Side-chain replacements in a minibinder for the DjlA N-terminal domain

The target was a bacterial co-chaperone DjlA N-terminal domain-containing protein.

Target sequence: MSLWTKLKDLVEGIDADGSRAGNLREEELRLASGALLVTAGTIDGEFDANEKRKVKALLQKRFDLEPGEVRQLFEESEARERDAVDLYRFTSVLCRELDQDGRKRIVEMLWEVVMADGVVDEFESNLVWRVAELIGVSTRDRVELRKVVEARLGL

Starting binder sequence: SLLEKVKKLSLEERQEFKDFVKKQAEIAAEKLSGYARDALIQIIKLVEEADDEEGDDLVAYEAEQQFRINPKIKEFRDLIKAFLGQ

Computed backbone of the complex, before any changes:
């Protein structure tokens, strides 16, 4: 089942049960985050093993996933990328589900993915910029997070 | 680096730096399109949000990142480097 179909169903068929709706919202958040990270890793035309490992590690840490859960989420995120990514839809989920600190964490994770091989090009920088704008992370925070990640990676 | 030079500037000189960066980025953005224009718009916004020394440092940091990765803003880069005496 594609990530796109799951997200479309969740957006269109939200259950009023708060407990079940909470579980669906968490799954939707995981899928949107995964799809954006996969998109960031594929923007230059290749998604190598190092970038795949980095995306899996970030998703595992962010969502406290078991290994089987990480594998399934990653496979669904990759299938979503192949189905043509709509940044607006994914970022709408992030805006709905995350507070400002959570949104800043997403931008930080995006920088970590694009810096995985040590060099950020103009296409990758532009993608992170566009996502950050759509989820309401300030220009100053975008750049500050870039600087923090660069320093952490020793770049 | 630009950051190292900006860190040595007085408050008045930092304001002059920011004013120059914003002005030259605005001029360059009118002549460019695509990713190059978007990068200059980001720098303009960063200048507008810079209200302390850390903000000024971030302007220098981001400008230098864009100089490294975006060849179409060469004229802008050369003007900023000349302003700082590079």
């Amino acid at each position: 089942m594609s990530l796109w179909t799951k997200l479309k169903d969740l957006v269109e068929g939200i259950d009023a049960d708060g407990s079940r709706a909470g579980n669906l919202r968490e799954e939707e958040l995981r899928l949107a985050s995964g799809a954006l990270l996969v998109t960031a890793g594929t923007i230059d035309g290749e998604f190598d093993a190092n970038e795949k490992r980095k995306v899996k590690a970030l998703l595992q840490k962010r969502f406290d996933l078991e290994p089987g859960e990480v594998r399934q989420l990653f496979e669904e995120s990759e299938a979503r990328e192949r189905d043509a990514v709509d940044l607006y839809r994914f970022t709408s989920v992030l805006c709905r589900e995350l507070d400002q600190d959570g949104r800043k964490r997403i931008v930080e994770m995006l920088w970590e993915v694009v810096m995985a091989d040590g060099v950020v090009d103009e296409f990758e920088s532009n993608l992170v910029w566009r996502v950050a704008e759509l989820i309401g992370v300030s220009t100053r925070d975008r750049v500050e997070l870039r600087k923090v990640v660069e320093a952490r990676l020793g770049l | 680096s630009l950051l190292e030079k900006v860190k040595k500037l007085s408050l008045e000189e930092r304001q002059e730096f920011k004013d120059f960066v914003k002005k030259q980025a605005e001029i360059a953005a009118e002549k460019l399109s695509g990713y190059a224009r978007d990068a200059l718009i980001q720098i303009i916004k960063l200048v507008e949000e810079a209200d302390d020394e850390e903000g000024d440092d971030l302007v220098a940091y981001e400008a230098e990142q864009q100089f490294r990765i975006n060849p179409k803003i060469k004229e802008f880069r050369d003007l900023i480097k000349a302003f700082l005496g590079q």

All structures and binding effects here are model predictions, and experiments might show otherwise.

We began with D57E, in the binder's fourth helix, and predicted affinity went up. Neither side chain made steady contact with the target, so the benefit was presumably indirect. Elsewhere, binder D38 now rested against target W129, and binder E49 against target R140. This variant became the baseline.

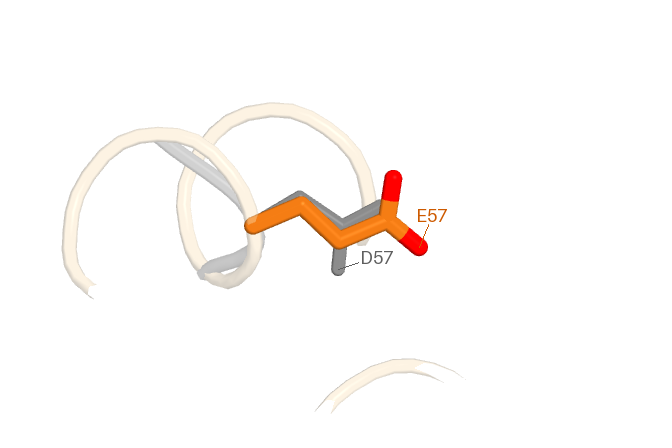
D57E, with no target residue near enough to draw; close-ups show old side chains gray, new ones orange and target residues blue. Each close-up shows one of several predicted models, with close polar atoms joined by dashes; the description keeps to bonds found in a majority of the models.

Introduced together, E16Q, A63L and F76Y improved predicted binding. These helical positions lay off the interface before and after. Binder Q65 gained a hydrogen bond to target R146 while binder E62 lost its salt bridge to it, a trade that did not clearly explain the gain. All three replacements were carried forward.

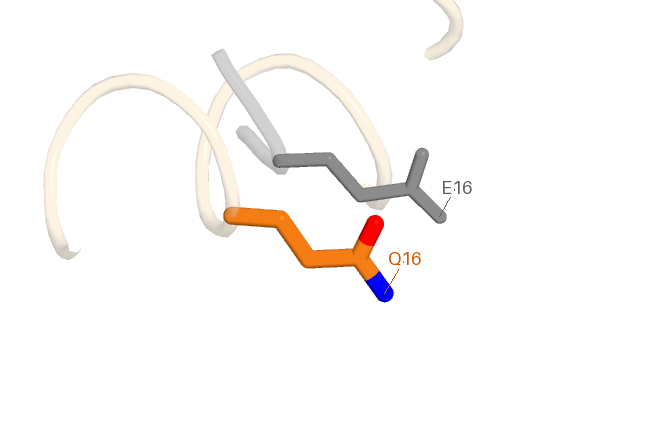
E16Q, with no target residue nearby.

The L58R variant showed greatly reduced predicted binding, and the model could not place it reliably. The leucine, in the fourth helix, had nestled against target R140, V143 and E144. Arginine probably suited this spot poorly because it brought a long, charged side chain to a valine and another arginine. The baseline stayed.

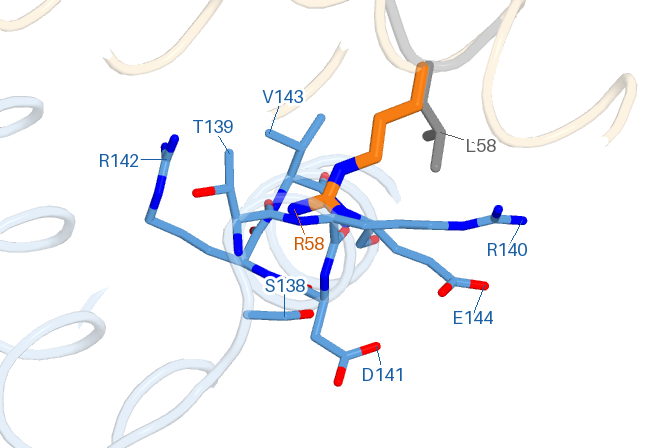
L58R, overlaid on the earlier pose, with target R140, V143 and E144.

When E54D, L58F and Y61F were introduced along that helix, the modelled complex was much weaker. Binder D54 only grazed target R140. Binder F58 kept the leucine's partners and also reached target K147, while F61, lacking a hydroxyl, lost the hydrogen bond to target E150. That loss or the extra bulk at 58 may have mattered, and we kept none of the three.

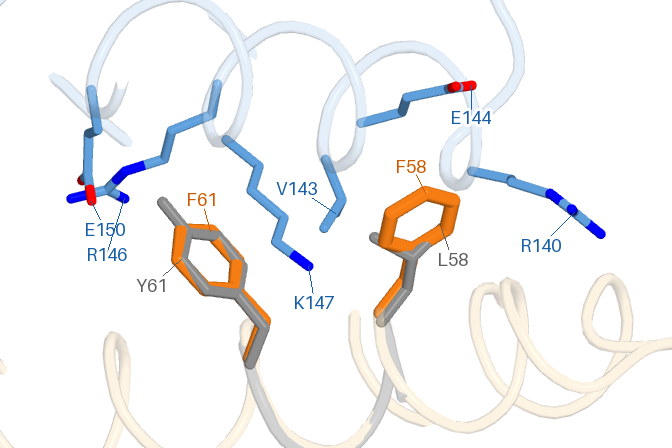
Y61F and L58F with target R140, V143, K147 and E150.

With the loop replacements L32H and K72G, plus R77K in the fifth helix, predicted binding went up. No old or new side chain touched the target steadily. Binder Y35 gained a hydrogen bond to target E51, though no single replacement could be credited. This became the baseline.

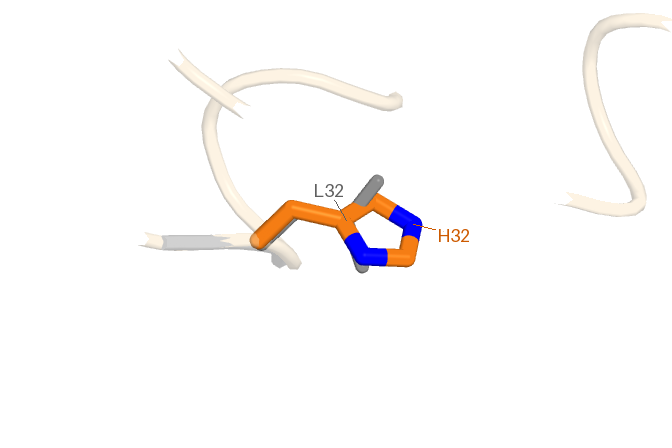
L32H, with the old binder overlaid on the new pose and no target residue nearby.

Predicted affinity for the L58V, Y61D and I69N variant fell sharply, leaving no trustworthy pose. Binder Y61 had lain across target V143, R146, K147 and E150, and binder I69 against target E122. Smaller or more polar side chains probably covered less of this surface, and aspartate may have repelled E150. We discarded the variant.

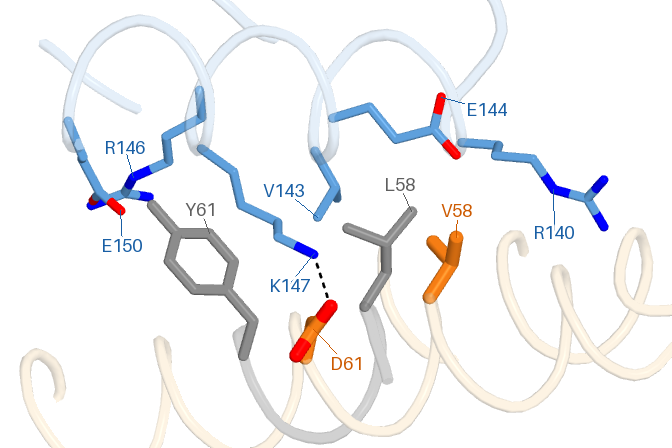
Y61D and L58V with target V143, R146, K147 and E150.

In this binder, Q42E, E54W and Q65R severely impaired predicted binding. Binder E42 still touched target W129 but lost the glutamine's hydrogen bond to target R142. Binder W54 gave up a salt bridge to target R140 for contacts with E144 and K147. Binder R65 lost a hydrogen bond to target E150 and put positive charge beside target R146. Any of these could have contributed, and the baseline held.

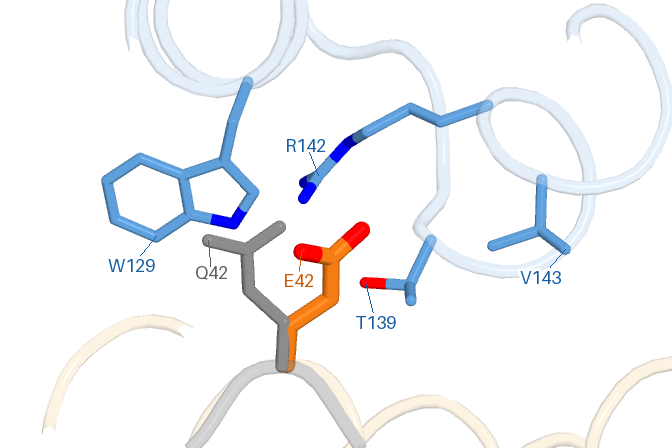
Q42E with target W129 and R142.

The L46Q, E49N and L58F variant showed far poorer predicted binding, without a dependable pose. In the third helix, binder L46 had covered target T139, R140 and V143, and binder E49 had hydrogen-bonded to the backbone of R140. Glutamine perhaps made that patch too polar, and asparagine may have been too short. None was retained.

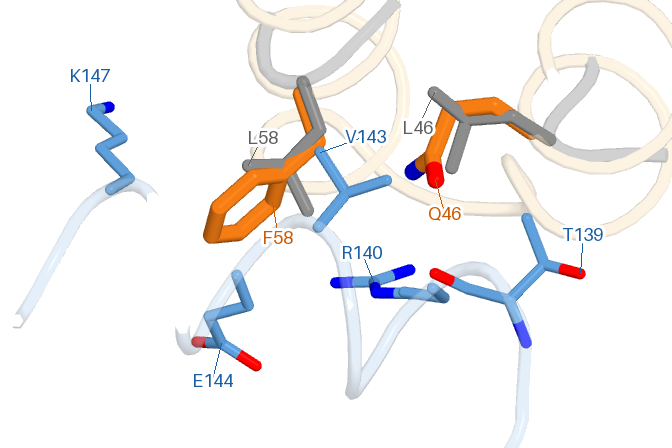
L58F and L46Q, overlaid on the earlier pose, with target T139, R140 and V143.

When E54V, Y61V and E62F were introduced, the predicted complex was far weaker and its arrangement uncertain. Valines could supply neither binder E54's salt bridge to target R140 nor binder Y61's broad ring, and phenylalanine at 62 may have crowded target V143, which the glutamate had touched. We returned to the baseline.

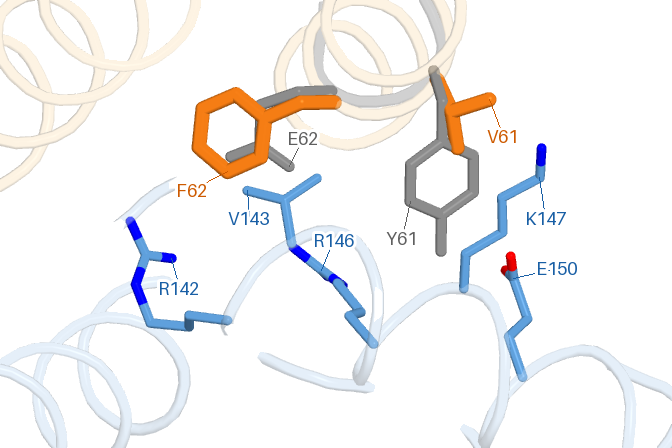
Y61V and E62F, overlaid on the earlier pose, with target V143, R146 and E150.

On making Y35Q, K45S and G55H, we saw predicted binding drop steeply. Binder Q35 hydrogen-bonded to target N126 in place of target E51, and binder D38 lost its hold on target N126 and W129. Binder S45 hydrogen-bonded to target T139 but could not replace the lysine's salt bridge to target E133. Binder position 55 only brushed target R140 either way. The new bonds apparently did not compensate, so the baseline remained.

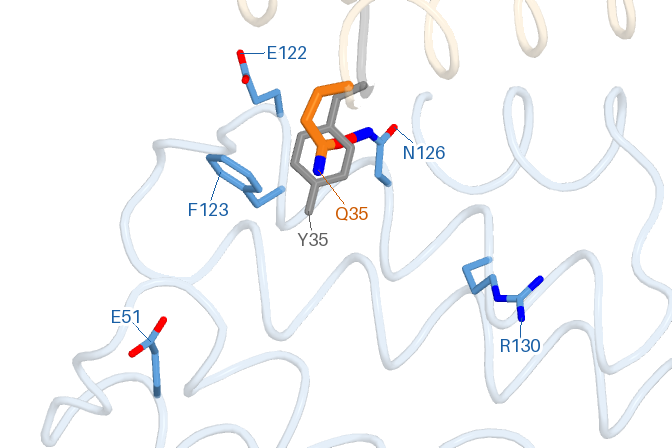
Y35Q with target E51, E122, F123 and N126.

Predicted affinity for the K45R, E49N and Y61G variant went far down, with no reliable placement. Arginine preserved the charge that had paired with target E133, but asparagine shortened the reach toward target R140. Glycine removed the ring covering target V143 and may have loosened the binder's helix. We set the variant aside.

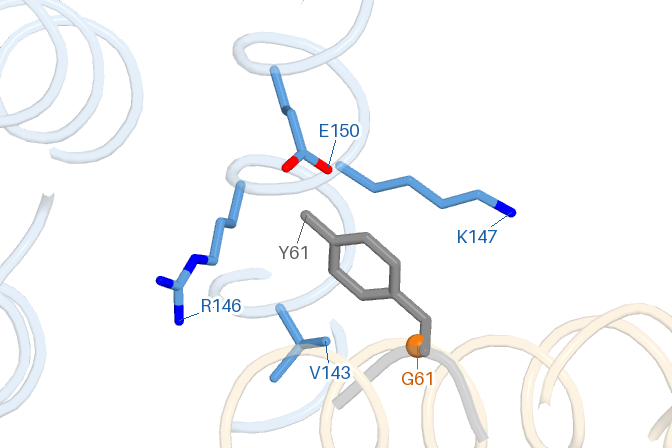
Y61G, overlaid on the earlier pose, with target V143, R146, K147 and E150.

Together, Y35T, D51Y and Q65Y had little effect on predicted binding. Binder T35 lost contact with target E51 and F123, and binder Y51, in a loop, leaned on target R140 without the former salt bridge. Binder Y65 gave up the bond to target E150 but reached W111 and V120 and hydrogen-bonded to S125. Gains and losses may have cancelled, and the baseline was unchanged.

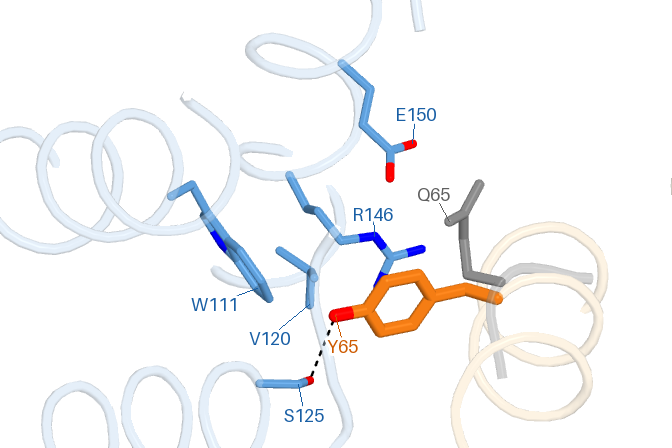
Q65Y with target W111, V120, S125 and R146.

The L46W, Y61D and Q65R variant showed heavily reduced predicted binding and could not be docked with confidence. Tryptophan may have overfilled the leucine's place by target V143, while the other replacements risked like-charge repulsion from target E150 and R146, respectively. We dropped all three.

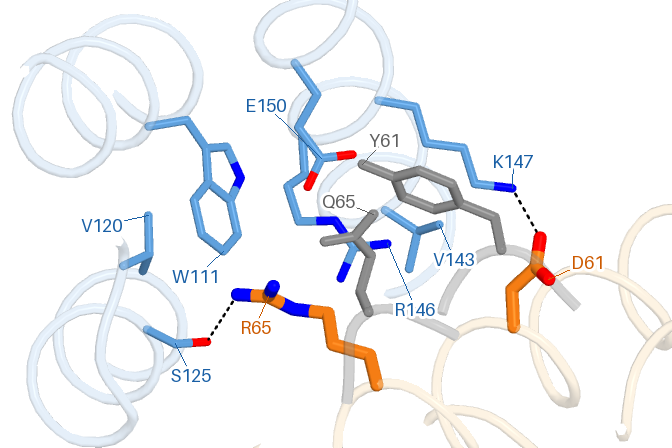
Y61D and Q65R with target V143, R146 and E150.

When D52E, Y61W and E62V were introduced, the computed complex was much weaker, its pose unresolved. Lengthening binder D52 may have disturbed its salt bridge from the loop to target R140. Tryptophan lacked the hydroxyl that had bonded to target E150, and valine changed the fit beside target V143. The baseline stood.

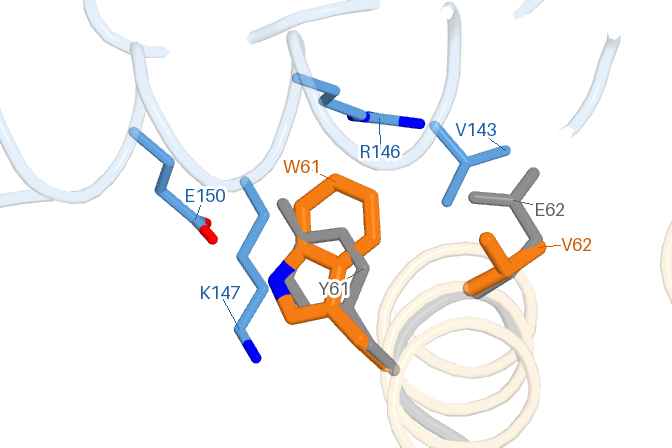
Y61W and E62V, overlaid on the earlier pose, with target V143, R146 and E150.

With K45R alone, predicted binding stayed about where it was. Like lysine, arginine formed a salt bridge with target E133 and rested on target T139. This suggested that E49N, Y61G or both had caused the earlier loss in its company. We kept lysine.

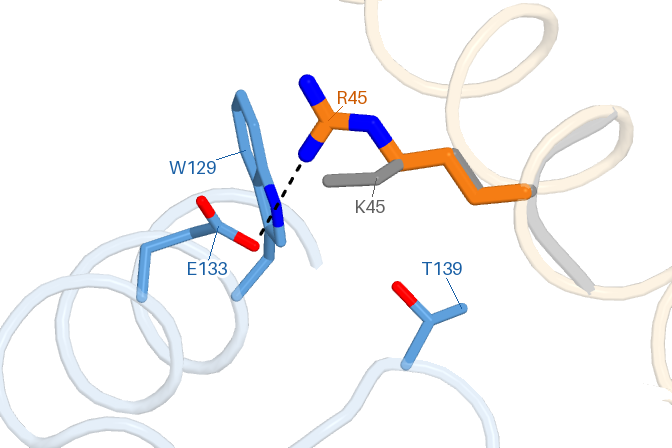
K45R with target W129, E133 and T139.

Predicted affinity for the L46R, D51Y and R68K variant fell a long way, and no convincing pose emerged. Binder D51 had paired with target R140, and binder R68 with target E150. Since D51Y had been tolerated in another combination, I suspected the new charge at 46, beside R140 and V143, though nothing isolated it. These replacements were not kept.

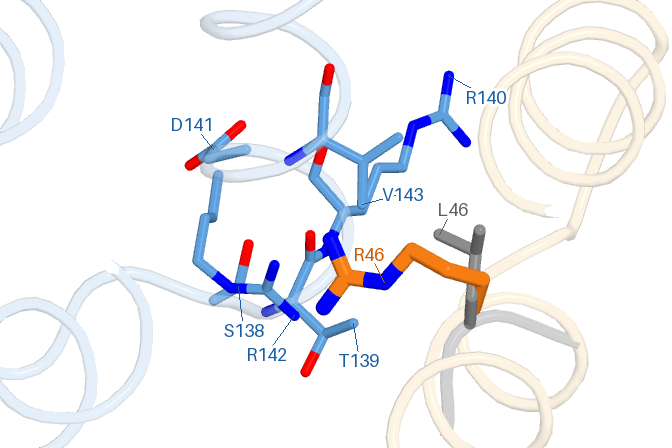
L46R, overlaid on the earlier pose, with target T139, R140 and V143.

The best design therefore carried E16Q, L32H, D57E, A63L, K72G, F76Y and R77K. Its predicted binding was far better than the starting binder's and its modelled interface was confident, although none of these positions contacted the target steadily.

Final binder sequence: SLLEKVKKLSLEERQQFKDFVKKQAEIAAEKHSGYARDALIQIIKLVEEADDEEGDELVAYELEQQFRINPGIKEYKDLIKAFLGQ

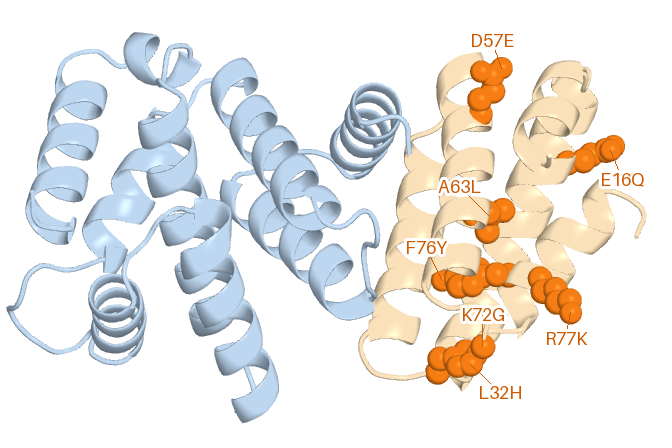
The final complex, with the target pale blue, the binder pale orange and replaced side chains as orange spheres.

So what did this target want? The predictions favored binder leucines at 46 and 58 around target V143, and tyrosine at 61 spanning V143 to E150. They favored acidic side chains at binder 49, 51, 52 and 54 around target R140, and lysine or arginine at 45 facing target E133. Binder Y35, D38 and Q42 covered the target from E122 to W129, while binder Q65 and R68 bonded to target E150. There appeared to be some latitude at 35, 51 and 65.

The predictions argued most directly against arginine at 58. Every variant altering binder 46, 58 or 61 fared much worse, as did both with arginine at 65, although nearly all involved several replacements. Overall, the predictions favored preserving this nonpolar center and its charged rim, and seeking gains away from the interface.